The target is an HPt domain-containing protein from Paracoccaceae: MIDWARIEELKAEVGEDAVAEVVEIFFEEVDEAMAALGSAGTPDALADALHFLKGSAQNVGMSDVAGACAAQEVDVRAGRRTAVDLPAIQTALRSARTELIQRLP

The starting binder is a nanobody, numbered sequentially along its chain: QVQLVETGGGLVQPGGSLRLSCTASGFTISGIIGTWYRQAPGKQRELVAVIGGNGSSTNYTDSVRGRFTISRDNTKNMVYLQMNSLKPEDTAVYYCNVIGLKSWGQGTQVTVSS

Predicted structure:
């Protein structure tokens, strides 16, 4: 699910003509962060990577991605989780990417 | 106090170079998308360059691509804009920001004139 109020804030922030350029950077960051999750050597590295992805997702209105990251981050920091549920995050990301591409100018 | 301070502007001849710096204080910029904008007299502010939170991905408007380079130093809480091959059309006040922050610094004036 996309937080469209946040997308309107982003358009006002960067200019309507520039929003696609910013979203492209976010997708590239997310792809890099997804790759890095599998190489994390400690629970702290996993939690930090999830925290980073959560923040980036919130800034571009990807609320389902941010929610999935937040839930797993809490579990990692509490010691309840030692591995990322990558498919859950990837599913949320794919849905958000499709919705944004369809509705961005 | 959340604050952004732009420095490094000045008067330069066409073809010259300038390096702009953006110092953030009151918050940590690591992990947040960094941006540079410019606003020429009588025009709307426009995005110039954007950099990912860890510095590995960048994007630019077409008018500056290949001439300007955005970079960051997250350990110093700073973002930079290297401007080469400057043209009179680049004359503007330059502002940095990060995605999600609703306040602006004073900006730094860049004037490209023969």
């Amino acid at each position: 699910m996309i937080d469209w109020a946040r997308i309107e804030e982003l358009k006002a922030e960067v200019g309507e003509d520039a929003v696609a350029e910013v979203v492209e950077i976010f997708f590239e960051e997310v792809d890099e962060a997804m790759a890095a999750l599998g190489s994390a050597g400690t629970p702290d590295a996993l939690a930090d990577a999830l925290h980073f992805l959560k923040g980036s997702a919130q800034n571009v209105g990807m609320s389902d991605v941010a929610g999935a990251c937040a839930a797993q981050e809490v579990d990692v920091r509490a010691g309840r989780r030692t591995a990322v549920d990558l498919p859950a995050i990837q599913t949320a990301l794919r849905s958000a990417r499709t919705e944004l591409i369809q509705r961005l100018p | 106090q959340v604050q952004l301070v732009e420095t490094g502007g000045g008067l330069v001849q066409p073809g010259g170079s300038l390096r702009l710096s953006c110092t953030a204080s009151g918050f940590t910029i690591s992990g947040i998308i960094g941006t540079w904008y410019r606003q020429a007299p009588g025009k709307q502010r426009e995005l110039v360059a954007v950099i990912g939170g860890n510095g590995s991905s960048t994007n630019y408007t077409d008018s500056v691509r290949g001439r300007f380079t955005i970079s960051r130093d997250n350990t110093k809480n700073m973002v930079y804009l290297q401007m080469n091959s400057l043209k009179p059309e680049d004359t503007a006040v330059y502002y940095c920001n990060v995605i999600g922050l609703k306040s602006w610094g004073q900006g730094t004036q860049v004037t490209v004139s023969s």

The site is helical, with acidic target residues (E13, E21, E24, E28, E29, E32) beside hydrophobic ones (V14, A18, V22, I25, F26, F52). The binder's CDR2 lies against target I25 and hydrogen bonds to several glutamates. CDR3 places I99 against target L10, V22 and N59, while framework Y37 and L47 rest on target V14 and A18.

All structures and outcomes here are model predictions, untested by experiment. Mutations are always in the binder, and each mutant is built on and compared with the current lead, initially the starting nanobody.

Would I32Y+V98I+I99E be worth keeping for binding purposes?

Prediction: No, binding declines sharply. The mutant cannot be placed reliably on the target. I32 in CDR1 and V98 in CDR3 make only marginal contact, but I99 packs on target L10 and V22. Putting a charge against those hydrophobic side chains is a plausible cause.

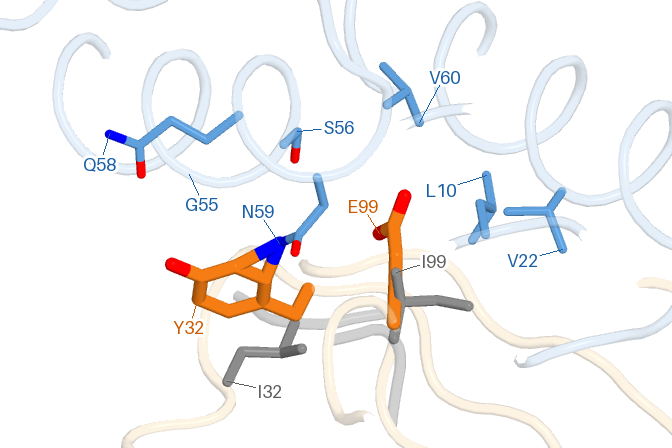
I99E and I32Y near target L10, V22 and N59, with old side chains gray, new ones orange and target residues blue. These views use one predicted model apiece and draw its polar contacts as dashes; a bond that most other predictions lack is treated as absent in the text.

Compared with the current lead, does G53Y+L101F have improved binding?

Prediction: No, binding declines. In the lead, the backbone of G53 in CDR2 hydrogen bonds to target E29, and L101 in CDR3 grazes target E13. With both rings added, the binding position is uncertain, and the contacts do not reveal which mutation matters.

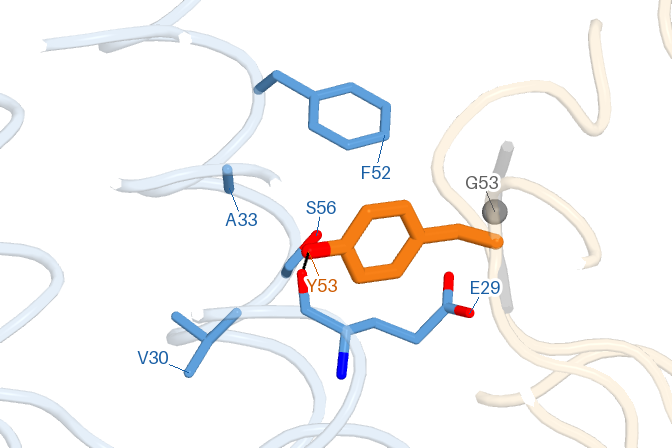
G53Y near target E29, A33 and F52.

What is the call on V50K+G52F: keep, cut, or indifferent?

Prediction: Cut; binding worsens greatly. No dependable complex emerges. In CDR2, V50 packs on target I25, and G52 lightly touches target I25 and E29. Lysine may suit that hydrophobic contact poorly, and a phenyl ring may not fit where glycine sits.

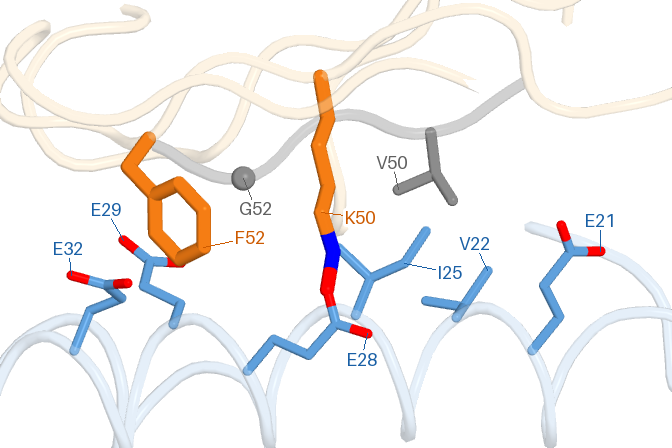
G52F and V50K near target V22, I25 and E29.

Is G52L+S57G+K102R a stronger binder than the current lead, or a weaker one?

Prediction: A much weaker one. Its placement is unresolved. S57G removes a CDR2 side chain that packs on target I25 and E28 and hydrogen bonds to the latter, while G52L adds bulk nearby. Either could matter more than K102R, which keeps a positive CDR3 charge near target E9.

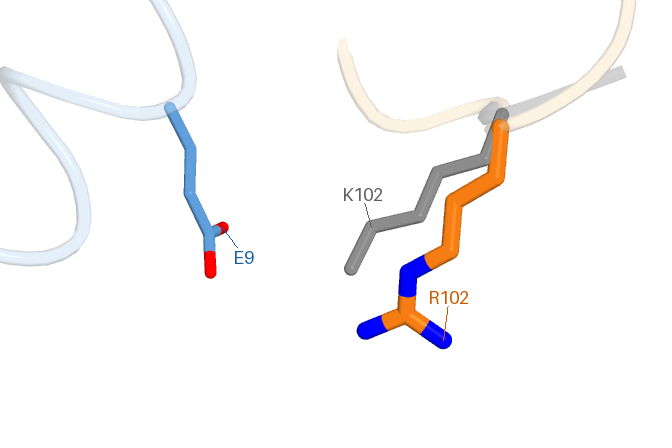
K102R near target E9, overlaid on the lead's pose.

If I33N+I99N were adopted, would it be worth keeping?

Prediction: No, binding falls steeply. I33 in CDR1 skims target V22, I25 and E29, while I99 packs against target L10 and V22. The mutant finds no convincing fit, perhaps because polar amides cover this largely hydrophobic patch poorly.

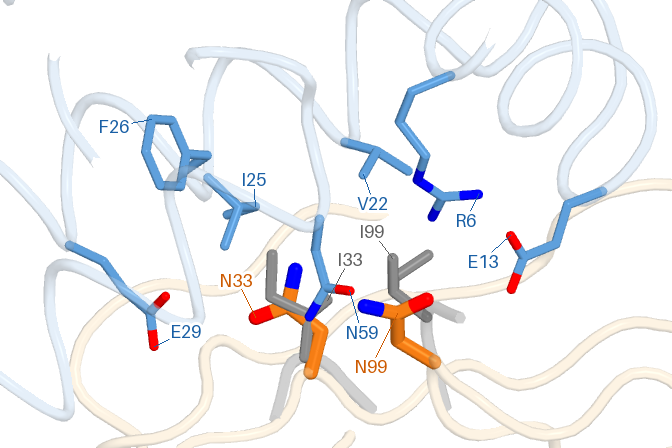
I99N and I33N near target V22, I25 and F26, overlaid on the lead's pose.

Does I33T+L101A bind better than the current lead?

Prediction: Yes, binding improves. Where I33 makes only glancing contacts, T33 packs on target F26. Binder I99 also gains contact with that ring, and binder N59 adds a hydrogen bond to the backbone of target E21. A101, like the leucine, hardly touches target E13. The smaller, still branched threonine may let the binder settle closer, though its effect is not isolated. This mutant becomes the current lead.

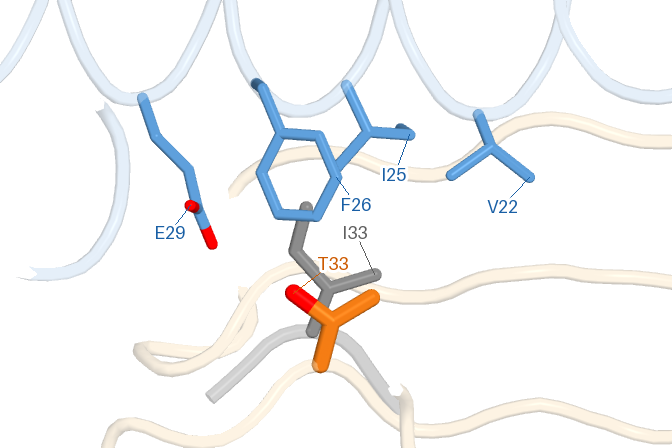
I33T near target V22, I25, F26 and E29.

Keep, cut, or indifferent on G52L+A101L?

Prediction: Cut; binding is far worse. No reliable arrangement is found. A101L only restores the starting residue at the edge of the contact with target E13, so suspicion falls on leucine at binder position 52, which may crowd target I25 and E29.

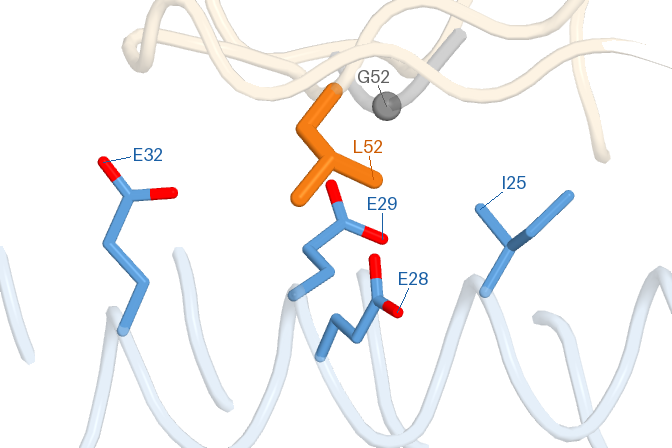
G52L near target I25, E28 and E29.

Which better describes G53D+N54H+S57Y: stronger than the current lead, or weaker?

Prediction: Much weaker. In the lead, these CDR2 positions hydrogen bond to target E29, E32 and E28, respectively. The mutant has no clear binding position. Aspartate may be repelled by the glutamates, and the two rings may not reproduce the bonds of the smaller side chains.

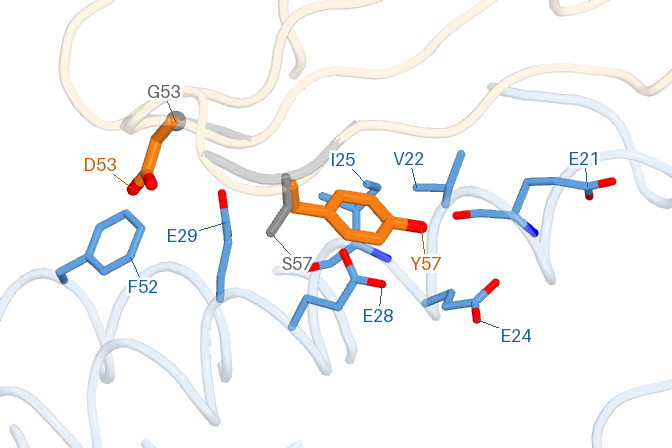
S57Y and G53D near target I25, E28 and E29, overlaid on the lead's pose.

Would G31D+I51D+G52T be worth adopting?

Prediction: No, binding drops markedly. The complex is poorly defined. G31 in CDR1 only brushes target F52, and I51 and G52 in CDR2 only brush the area around target I25, so little direct contact is at stake. Extra negative charge near an acidic site, or a disturbed loop shape, could be responsible.

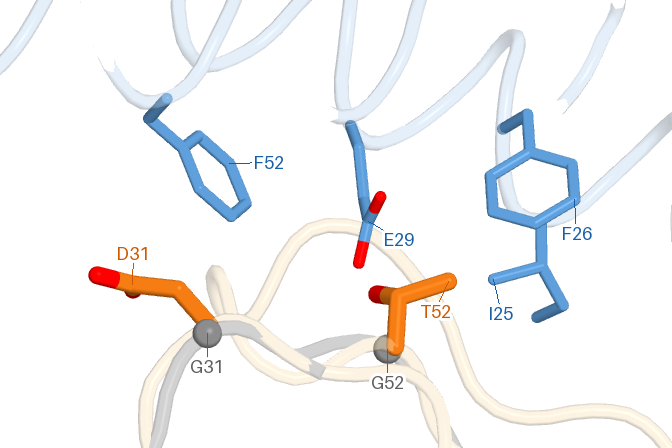
G52T and G31D near target I25, E29 and F52, overlaid on the lead's pose.

Against the current lead, has N54D+S57G improved binding?

Prediction: No, binding has declined greatly. N54 and S57 hydrogen bond to target E32 and E28. Aspartate exchanges a hydrogen bond donor for a like charge, and glycine has no hydroxyl to offer, which may explain why the mutant cannot be positioned with confidence.

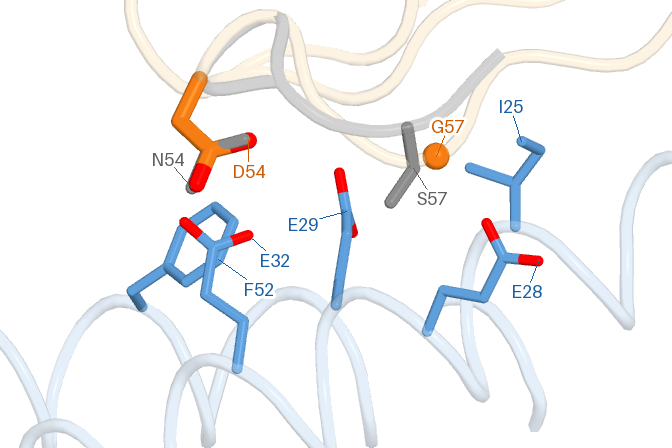
N54D and S57G near target E28, E29 and E32, overlaid on the lead's pose.

What is the call on V50S+S56D+S57I: keep, cut, or indifferent?

Prediction: Cut; binding worsens sharply. No trustworthy fit appears. V50S reduces the hydrophobic surface against target I25, while the other mutations remove the serine hydroxyls that bond to target E32 and E28. An aspartate beside target E32 probably adds repulsion.

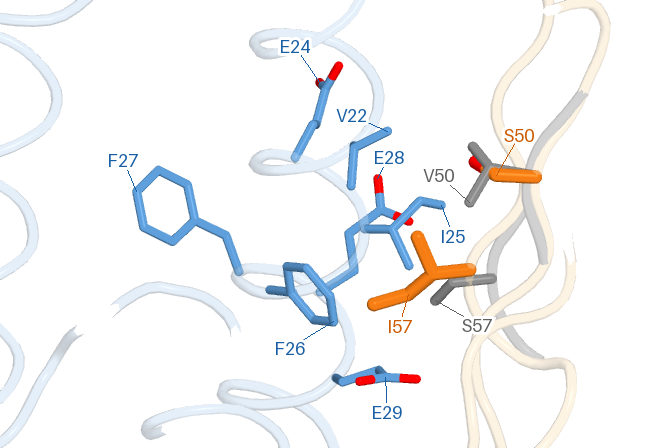
S57I and V50S near target V22, I25 and E28, overlaid on the lead's pose.

Is N54R+S56H a stronger binder than the current lead, or a weaker one?

Prediction: A stronger one. Both original CDR2 residues hydrogen bond to target E32. H56 keeps such a bond and also packs on that glutamate, while R54 trades its bond for packing on target E32 and F52. The longer side chains cover more surface, and a positive charge probably suits these acidic surroundings. Both mutations carry forward into the new lead.

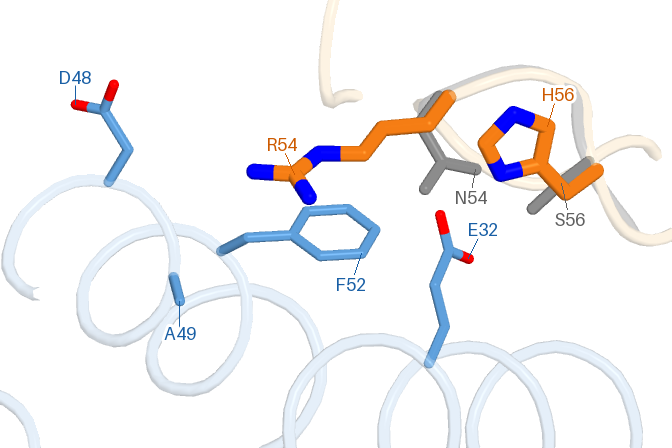
N54R and S56H near target E32 and F52.

If G52L+S57R were adopted, would it be worth keeping?

Prediction: No, binding declines steeply. The mutant's placement is unreliable. Arginine could in principle pair with target E28, but it is much longer than the serine bonded there. Leucine may again crowd target I25 and E29, so arginine cannot be judged separately.

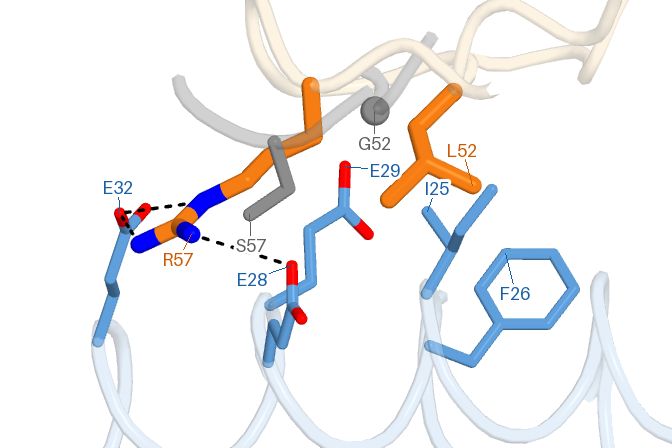
S57R and G52L near target I25, E28 and E29.

Compared with the current lead, does G52S+G53Y+A101L have improved binding?

Prediction: Yes, binding improves. S52 packs on target E29, which glycine hardly reaches. Y53 keeps the backbone hydrogen bond to target E29 and adds packing on it and on target F52. L101 remains marginal at target E13.

Elsewhere, T33 gains a hydrogen bond to target E29, and R54 leaves target F52 and forms a salt bridge with target E32. There are apparent costs: S57 loses its hydrogen bond to target E28, and framework D62 comes close to the like charge of target E21. G53Y also appears in an earlier, weaker mutant, so its value may depend on its neighbors or on the L101F that accompanies it there. This mutant becomes the current lead.

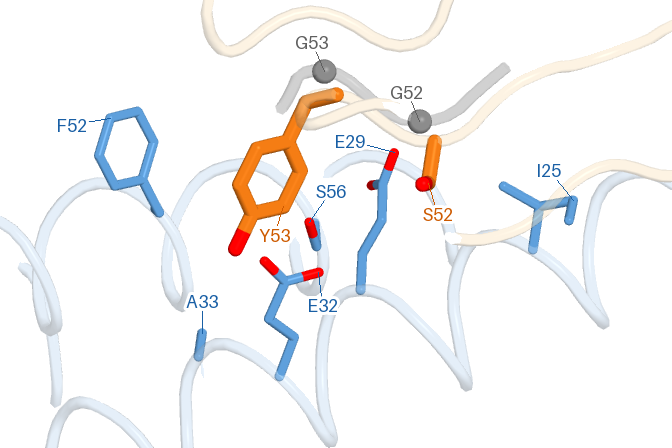
G53Y and G52S near target I25, E29 and F52.

Keep, cut, or indifferent on T33N+V50A+R54G?

Prediction: Cut; binding is far worse. No firm binding position emerges. T33 engages target F26 and E29, V50 packs on target V22 and I25, and R54 pairs with target E32. Altering the first contact, shrinking the second and deleting the third probably removes too much support.

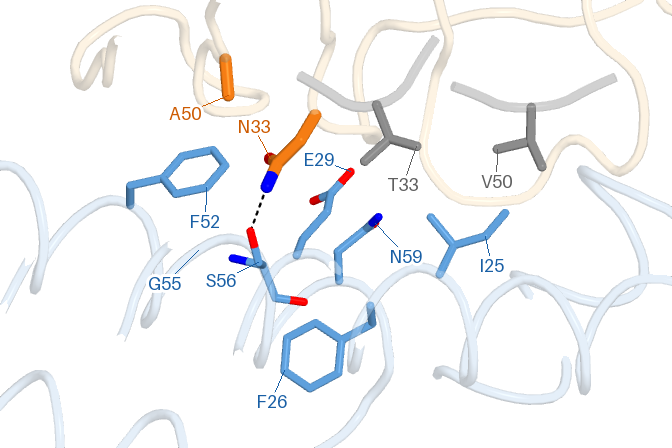
T33N and V50A near target I25, F26 and E29.

Which better describes S52M+R54Y: stronger than the current lead, or weaker?

Prediction: Much weaker. The arrangement of the complex is uncertain. Tyrosine cannot replace arginine's salt bridge with target E32, and methionine may be too long for the space serine occupies against target E29.

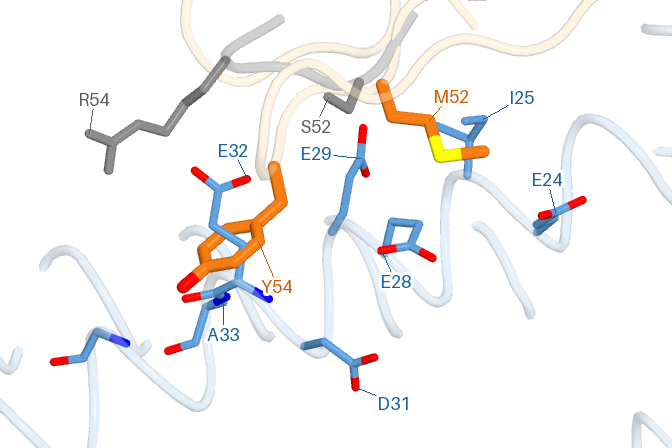
R54Y and S52M near target I25, E29 and E32, overlaid on the lead's pose.

Would V50L+I51F be worth keeping for binding purposes?

Prediction: No, binding falls sharply. The mutant does not settle convincingly on the target. V50 packs on target V22 and I25, while I51 only grazes target I25 and E29. Both replacements are hydrophobic but larger, so they may spoil the fit or distort CDR2.

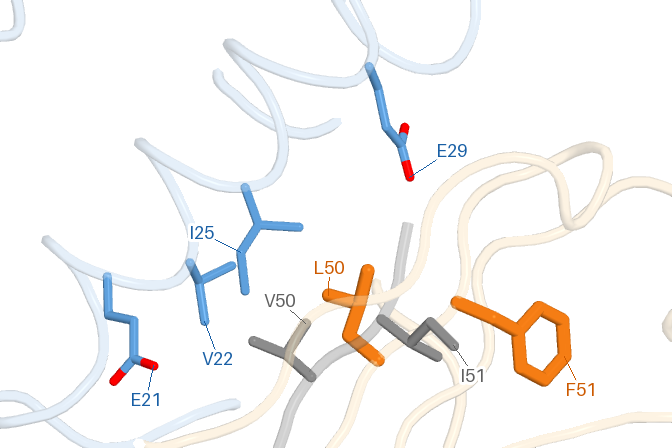
V50L and I51F near target V22, I25 and E29.

The best design overall carries I33T+G52S+G53Y+N54R+S56H, with position 101 back to leucine. Its interface is modelled with confidence, and it is predicted to bind far better than the starting nanobody: QVQLVETGGGLVQPGGSLRLSCTASGFTISGITGTWYRQAPGKQRELVAVISYRGHSTNYTDSVRGRFTISRDNTKNMVYLQMNSLKPEDTAVYYCNVIGLKSWGQGTQVTVSS

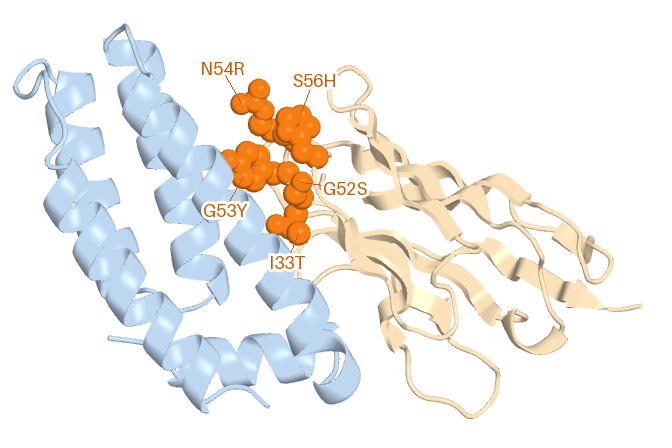
The final complex, with the target pale blue, the binder pale orange and side chains that differ from the start as orange spheres.

For this target, the predictions favor hydrophobic packing bordered by partners for the glutamates. Binder V50 covers target V22 and I25, I99 and T33 meet target F26, and Y53 lies on target F52. T33, a small S52 and the backbone of Y53 engage target E29, while a positive R54 and a hydrogen-bonding H56 engage target E32. Binder S57 rests on target E28, and binder N59 bonds to target E21 and E24. Y37 and G100 hydrogen bond to target E13, L47 packs on target A18, and K102 pairs with target E9.

The predictions disfavor new acidic residues near the site, polar replacements for I99, side chains larger than serine at binder position 52, and replacing V50 or S57. Because every mutant combines mutations, these preferences are inferences from the overall pattern.